Designing a minibinder for a Paenibacillus antibiotic biosynthesis monooxygenase

Target sequence: MYIEMLTIVVQEGFAEQVAARFTAPAEVEKAEGFLDLSVMAKRPSKGEQEVIVMIRWSSEAHWKAWEVSEPHLEGHRRERERGKPPFVVSSKSAVYAVHATKGPAGAE

Starting binder sequence: GKKGKLIYLFPYKPDPEDVISLAIHAIEVAEKKGDEASTKHAVEFIRDLLEHAKSQLSEKEFRSVVKSIYREAKKKGFAEVYLDVLLEALR

Computed backbone of the complex, before any changes:
């Protein structure tokens, strides 16, 4: 499993707009190896709020295949035209290989 | 269509190591296939990836990333077309 983490700091009050944009139907959901996408918000602090978008992929190979794909390239071109929303203070991405996972105790 | 559509993949500051890894991966995929269509796709992908990185990274970080890709591409003996795209990005 391979996890893509987008860390997005927004002006306080805009976390719901980030969630709405990332939960709208998109090409990424159709990609082979896409597992799910979760949007998480940290408690606001000093007029800002950190939002995490976590995308789970079956493998690093699936994530790489998506990243170099035509639908992803097309989406990049569209987002470049729009630019960053004004309520976004900063944003960054990082990816992680899952080395270990624990399940609930007593799972069947 | 109307500008201002969904930003489901809006631009983020990428991890420089991921930019390097993805650029090299795109070339490796194209080199393995060996056809003109795959080469054109990889060149287009690299241009878009570097345009995005340029918009999000500092100039110093961006130039370091491109030079790192160039060095690895040259070490691996990748085709001249990829080296040219990387040099174009440094202008």
């Amino acid at each position: 499993m391979y996890i893509e983490m987008l860390t997005i700091v927004v002006q306080e009050g805009f976390a719901e707009q980030v969630a709405a944009r990332f939960t709208a139907p998109a090409e990424v959901e159709k990609a082979e190896g896409f597992l799910d996408l979760s949007v998480m918000a940290k408690r606001p602090s000093k007029g800002e709020q950190e939002v995490i978008v976590m995308i789970r992929w079956s493998s690093e190979a699936h994530w790489k295949a998506w990243e170099v794909s035509e639908p992803h390239l097309e989406g990049h071109r569209r987002e470049r035209e729009r630019g960053k929303p004004p309520f976004v203070v900063s944003s960054k991405s990082a990816v992680y290989a899952v080395h270990a996972t624990k399940g609930p105790a007593g799972a069947e | 269509g109307k500008k201002g559509k969904l930003i489901y993949l809006f631009p983020y500051k990428p991890d420089p190591e991921d930019v390097i890894s993805l650029a090299i991966h795109a070339i490796e995929v194209a080199e393995k296939k060996g056809d003109e269509a795959s080469t054109k796709h990889a060149v287009e992908f690299i241009r878009d990836l570097l345009e995005h990185a340029k918009s999000q990274l500092s100039e110093k970080e961006f130039r370091s990333v491109v030079k790192s890709i160039y060095r690895e591409a040259k070490k691996k003996g990748f085709a001249e077309v990829y080296l040219d795209v990387l040099l174009e990005a440094l202008r």

All the structures and outcomes here come from computational prediction, and none from an assay.

1. The first round tries L22R in the binder's first helix, where the leucine rests against the target's W63, K64 and E67. Does predicted binding go down? Yes, it does, and the model cannot place the binder reliably. A charged arginine probably suits the tryptophan and neighbouring lysine less well than a compact hydrophobic side chain. The starting sequence remains the working design.

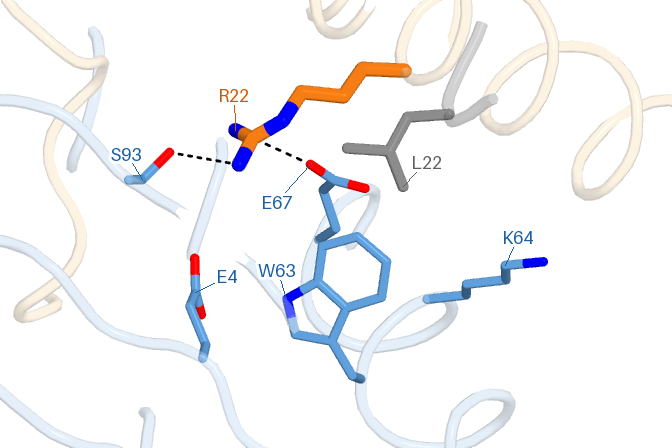
L22R beside target W63, K64 and E67, with the old side chain gray, the new one orange and target residues blue, as in all the close-ups. In every panel, a dashed line is a polar contact in that particular model; the description keeps to bonds found in a majority of the models.

2. This round combines Y12F, D18T and A26F. Binder loop residue Y12 lies against target L6 and S91 to S93, while in the first helix D18 meets target W63 and A26 grazes V68. Do the mutations tighten or loosen the modelled complex? They loosen it and are dropped. With three changes and no dependable pose, the cause cannot be located.

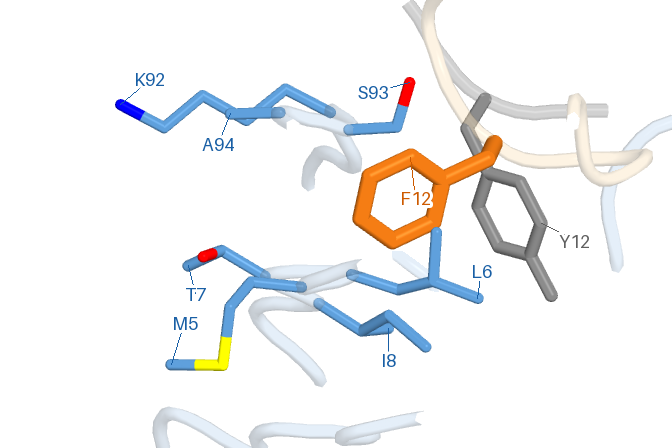
Y12F near target L6, K92 and S93, with the variant laid onto the earlier design's pose.

3. H25Y replaces a first-helix histidine that leans on target K64 and V68. Is the predicted effect on affinity enhancing, neutral or detrimental? Strongly enhancing, and Y25 joins the working design. The tyrosine touches the same two residues, so new partners do not explain the gain. Its larger ring may cover the valine and the lysine's hydrocarbon stem better.

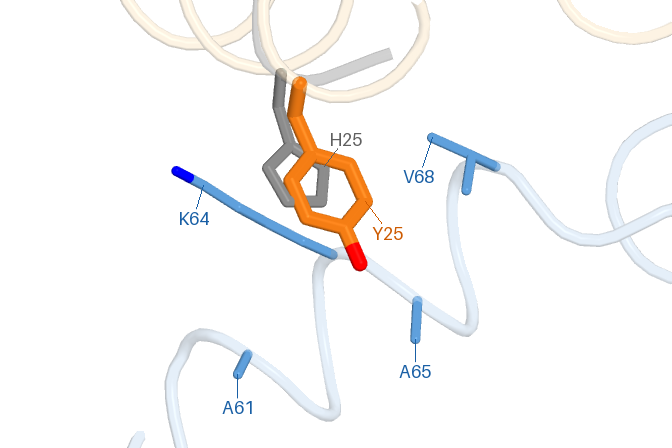
H25Y with target K64, A65 and V68.

4. F10Y adds a hydroxyl to a binder loop residue nestled among target I8, F22, P85, V88 and S91. Does it weaken predicted binding? No, binding looks about the same, and F10 stays. The ring moves to target H76, E79 and R80. Binder I7 gains contact with target V28, while binder D48 stops resting on H76, so gains and losses may cancel.

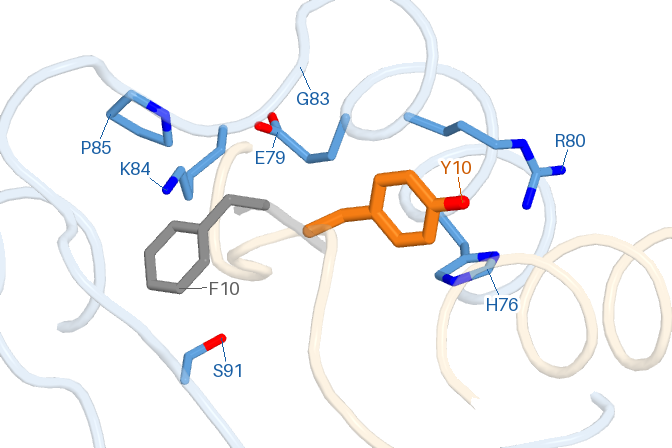
F10Y with target H76, E79, R80, P85 and S91.

5. L6K, I7S and K13S all alter the binder's loop. Binder L6 brushes target P25 and A26, I7 rests on E27, and K13 lies against K92 while pairing its backbone with S91 and S93. Does predicted binding fall? No, it rises greatly, and all three are carried forward.

   The pose shifts: S7 meets target H76, while K6 and S13 only skim R80 and S93. Binder Y8 leaves E79 for K84 and a backbone hydrogen bond to S91, L9 gains target I8, and F10 leaves I8 and P85. The loop seems to find a better seat, though no single mutation can be credited.

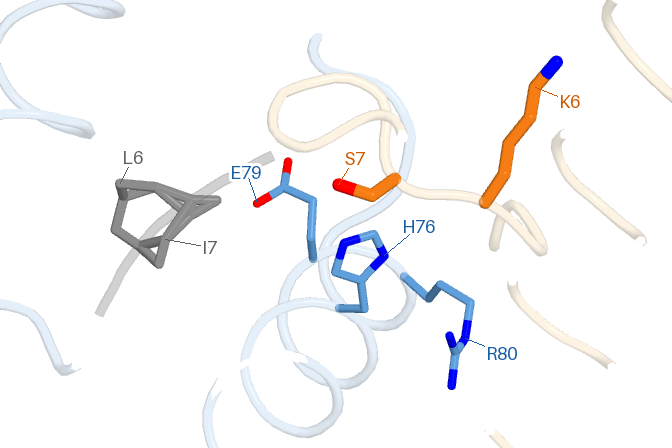
I7S and L6K near target H76, E79 and R80, with the old binder laid onto the new pose.

6. F10R changes a binder ring that now sits against target F22, H76 and E79, with its backbone hydrogen-bonded to H76. Is the modelled complex tighter or looser? Neither, so the working design stands. Arginine keeps the H76 and E79 contacts, trades F22 for G75 and adds a backbone bond to E79. The phenylalanine ring appears replaceable in this pose.

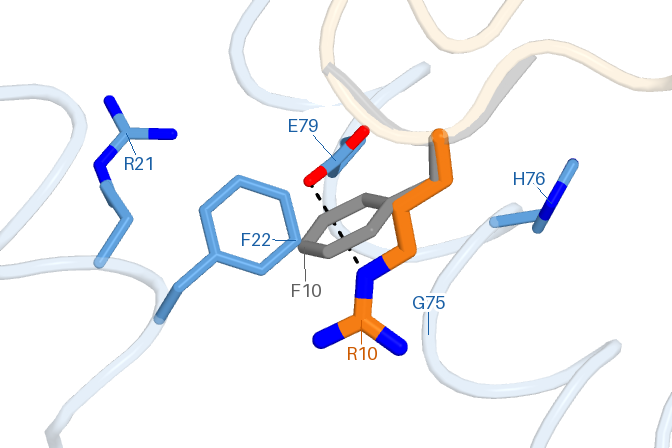
F10R with target F22, G75, H76 and E79.

7. L9K puts a charge on a binder loop residue surrounded by target I8, R21, F22, E79 and P85. Would you class the predicted effect as enhancing, neutral or detrimental? It is heavily detrimental, and L9 stays. The lysine forms salt bridges with target E4 and E67 and touches L6 and F22, but the pose shifts. Binder Y12 moves onto target S91 to S93, and F10 loses H76 and E79. The salt bridges apparently cannot replace a leucine that anchors the loop in a largely hydrophobic pocket.

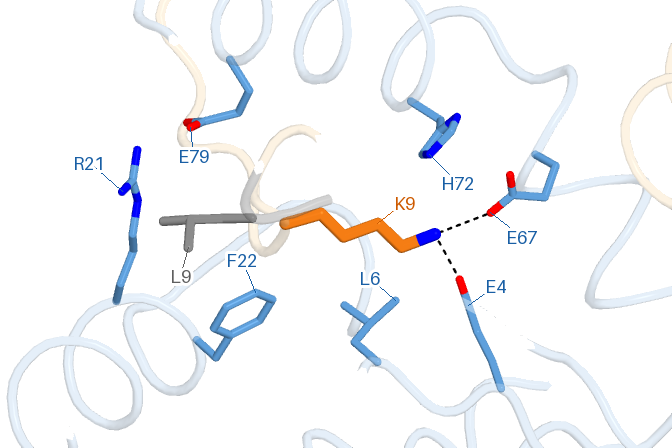
L9K with target E4, L6, F22 and E67.

8. F10G removes the binder side chain that touches target F22, H76 and E79. Does that weaken binding in the model? No, it looks essentially unaffected, and the mutation is not adopted. Glycine retains the backbone bond to H76. Binder S7 and the L9 backbone gain hydrogen bonds to target E79, while P11 leaves S93. Backbone bonding may matter more here than the phenylalanine ring does.

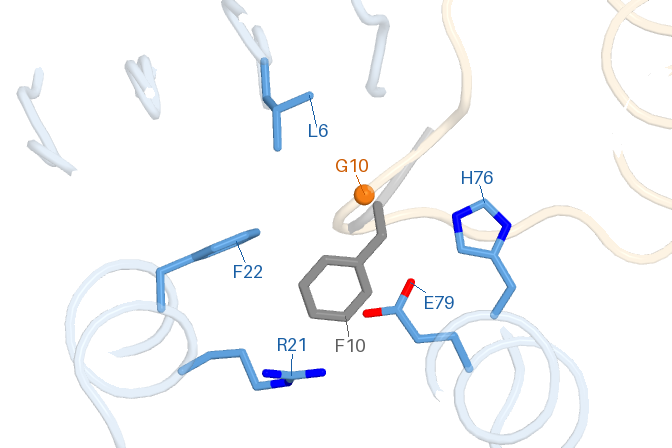
F10G with target F22, H76 and E79.

9. F10M comes with L22A and E44A. Binder F10 contacts target F22, H76 and E79, and L22 covers W63, K64 and E67. In the second helix, E44 rests on target L73 and forms salt bridges with R77 and R80. Does predicted binding drop? Yes, sharply, and the set is discarded.

   Methionine keeps the phenylalanine's contacts, but both alanines scarcely reach the target. Binder D18 also loses W63, and H41 loses its hydrogen bond to E70. The shortened helix residues are the likelier causes, though neither is tested alone.

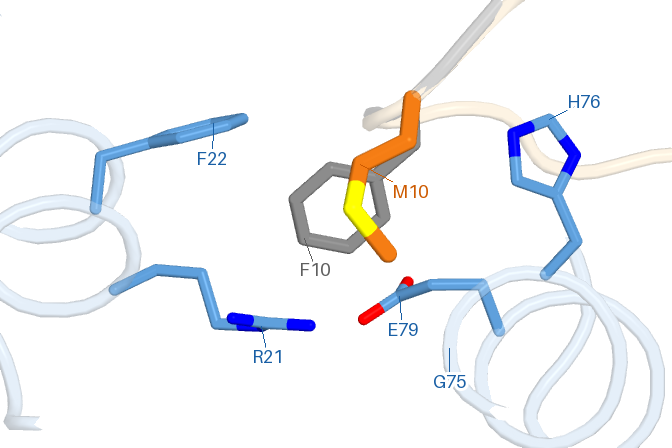
F10M with target F22, G75, H76 and E79.

10. K6M, L9N and D48E are tried together. Binder K6 skims target R80, and L9 fills the pocket by I8 and F22. In the second helix, D48 touches target L73, hydrogen-bonds to H76 and forms a salt bridge with R80. Does the predicted complex tighten or loosen? It loosens considerably, so none is kept.

    The pose shifts, with M6 making no lasting contact, N9 just grazing E79 and E48 lacking the H76 bond. Binder Y8 and F10 lose their backbone bonds, although P11 gains one to S91. Losing the leucine is a plausible cause, as in round 7, but the other mutations may contribute.

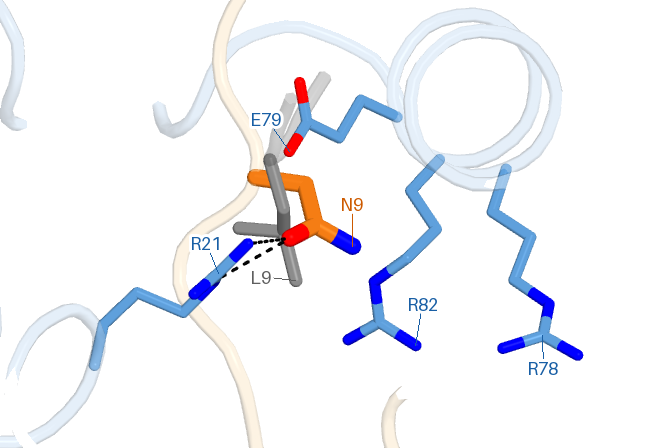
L9N near target R21 and E79, with the old binder laid onto the new pose.

11. Y25F takes the hydroxyl off the binder ring lying over target K64 and V68. Is this predicted to be enhancing, neutral or detrimental? Neutral, and Y25 remains. Phenylalanine meets the same two residues, suggesting that the benefit over histidine comes from the six-membered ring and needs no hydroxyl.

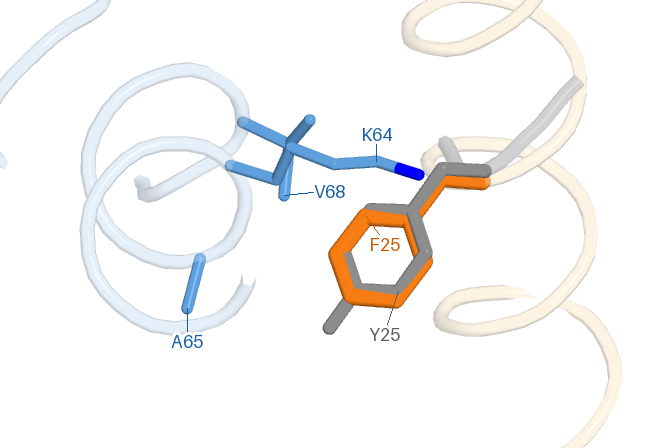
Y25F with target K64, A65 and V68.

12. D48R reverses the charge of the binder aspartate that engages target L73, H76 and R80. Is binding expected to weaken? Yes, and D48 is retained. Arginine touches only R80, putting two positive charges close together, and binder L9 loses contact with target E79. Replacing a salt bridge and a hydrogen bond with repulsion is the likely cost.

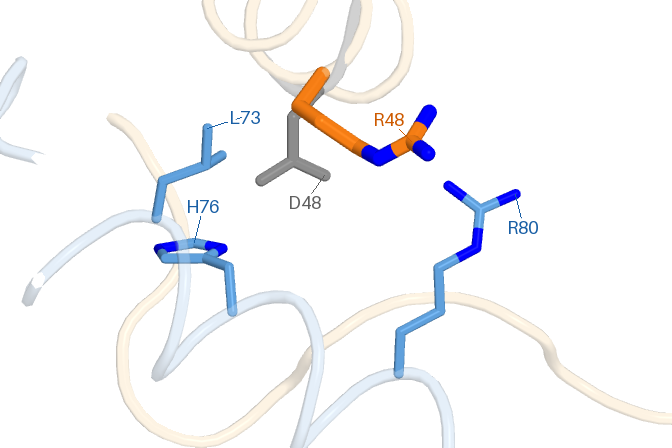
D48R with target L73, H76 and R80.

13. F10Y is tried again, now that binder F10 lies against target F22, H76 and E79. Does predicted binding decline? No, it improves, and Y10 enters the working design. The tyrosine hydrogen-bonds to target E4 and W66 and fits against E4, L6, F22 and I55. Its backbone bonds to H76 and E79, and the backbone of binder L9 also bonds to E79.

    The hydroxyl seems to reach polar partners that phenylalanine, arginine and glycine leave unused. The same mutation was neutral in round 4, so its value probably depends on the loop arrangement from round 5.

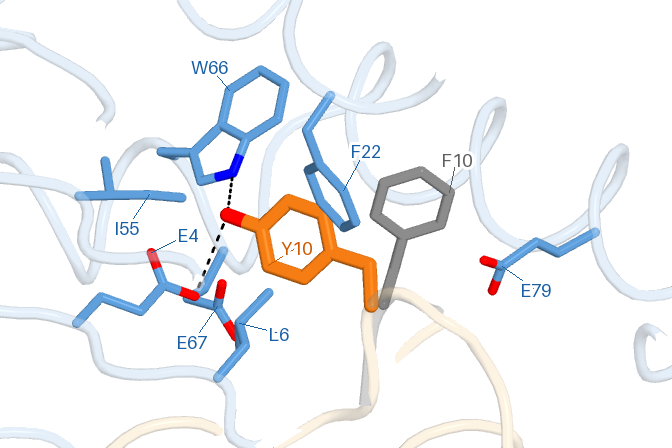
F10Y with target E4, L6, F22, I55 and W66.

14. Y25F returns with Y10 in place, again changing the binder ring over target K64 and V68. Does it tighten or loosen the complex in the model? Neither, and the working design keeps Y25. Both contacts persist, which supports the idea that this patch needs ring packing and has little use for a hydroxyl.

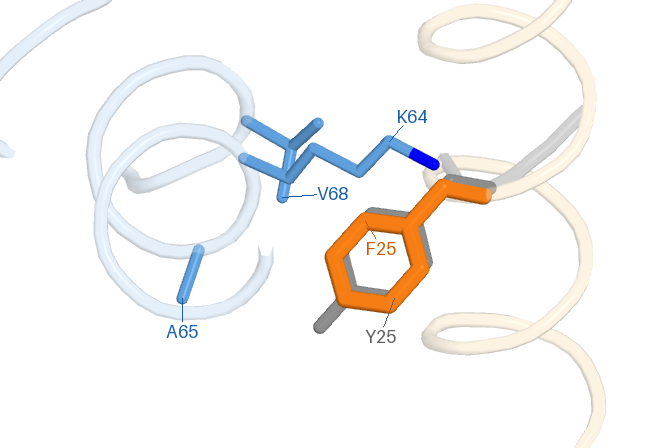
Y25F beside target K64, A65 and V68.

15. Y8G strips the side chain from a binder loop residue that now rests on target E79 and R80, with its backbone bonded to S91. Is the computed effect on affinity enhancing, neutral or detrimental? Neutral, so Y8 stays. Glycine gives up the packing but preserves the S91 bond, implying that the ring adds little.

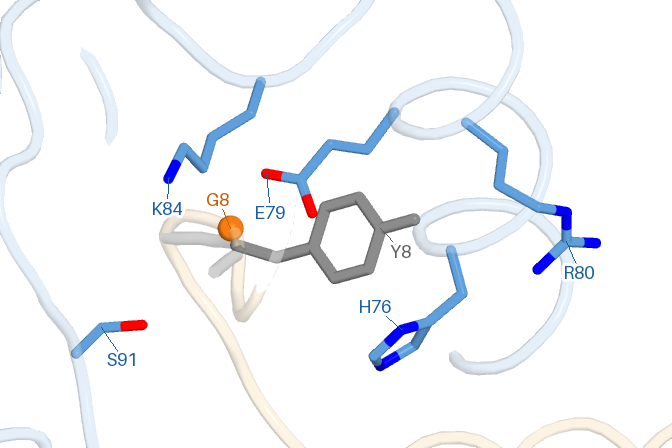
Y8G with target E79, R80 and S91.

16. S13P places proline in the binder's loop, where serine only brushes target S93. Does it weaken predicted binding? No, binding stays about level, and S13 is kept. Proline settles against target W63 and S93, but binder D18 loses W63, so one contact may simply replace another.

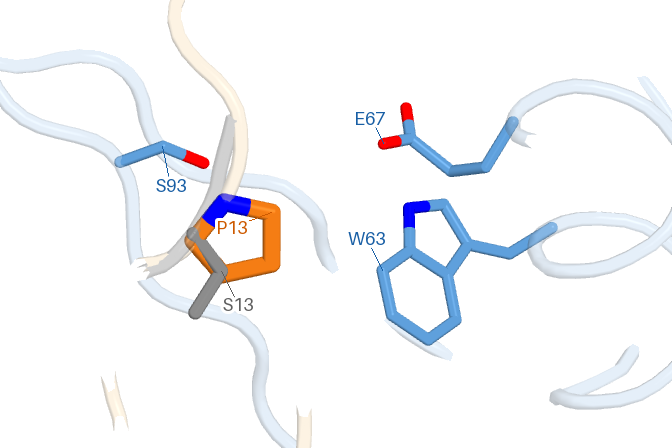
S13P with target W63, E67 and S93.

17. Y10L, S13N and D48E arrive together. Binder Y10 hydrogen-bonds to target E4 and W66, S13 grazes S93, and D48 engages L73, H76 and R80. Does predicted binding go down? Yes, by a wide margin, and the working design is unchanged.

    Leucine touches F22, H76 and E79 but misses the deeper site and its hydrogen bonds. N13 rests on S93, and E48 again lacks the H76 bond. Binder L9 loses its backbone bond to E79, and D18 leaves W63. Removing the tyrosine probably contributes, but the three effects cannot be separated.

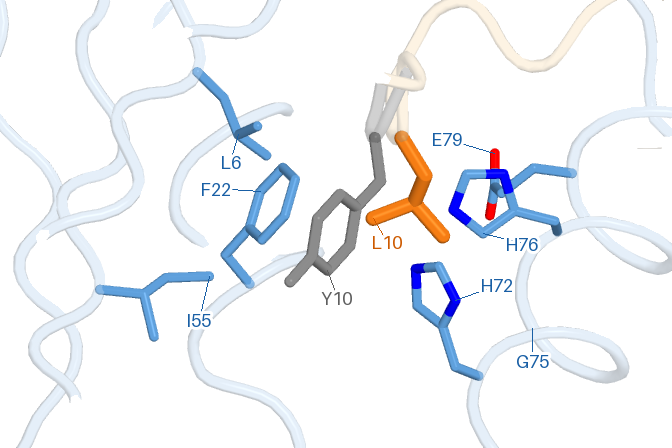
Y10L with target L6, F22, I55, H76 and E79.

The best design overall is the one from round 13, carrying L6K, I7S, F10Y, K13S and H25Y. It is predicted to bind far better than the starting sequence, and the model is confident of its interface.

Final binder sequence: GKKGKKSYLYPYSPDPEDVISLAIYAIEVAEKKGDEASTKHAVEFIRDLLEHAKSQLSEKEFRSVVKSIYREAKKKGFAEVYLDVLLEALR

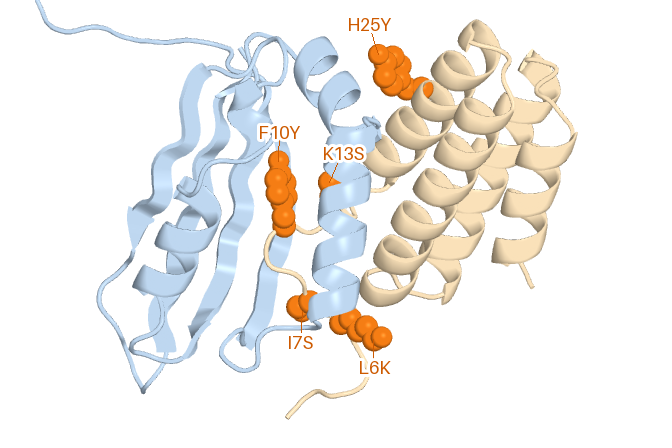
The whole final complex, with the target pale blue, the binder pale orange and side chains that differ from the start as orange spheres.

For this target, the predictions favor a well-seated loop supported by two helices. In the loop, with K6, S7 and S13 in place, they favor leucine at binder position 9 against target I8, F22 and P85, and tyrosine at 10 reaching E4 and W66. Backbone bonds to target H76, E79 and S91 accompany these anchors, while positions 8 and 13 tolerate some change.

On the first helix, they favor leucine at 22 beside target W63 and either tyrosine or phenylalanine at 25 over K64 and V68. On the second, they favor acidic residues facing target R77 and R80, with aspartate at 48 also bonding to H76. The support for glutamate at 44 comes only from a combined round, and binder H41 and F45 contact the target around V68 but are untested.

The predictions argue against positive charges at binder positions 9, 22 and 48. Less certainly, since these changes come in groups, they also discourage asparagine at 9, leucine at 10, alanine at 22 or 44, and glutamate at 48.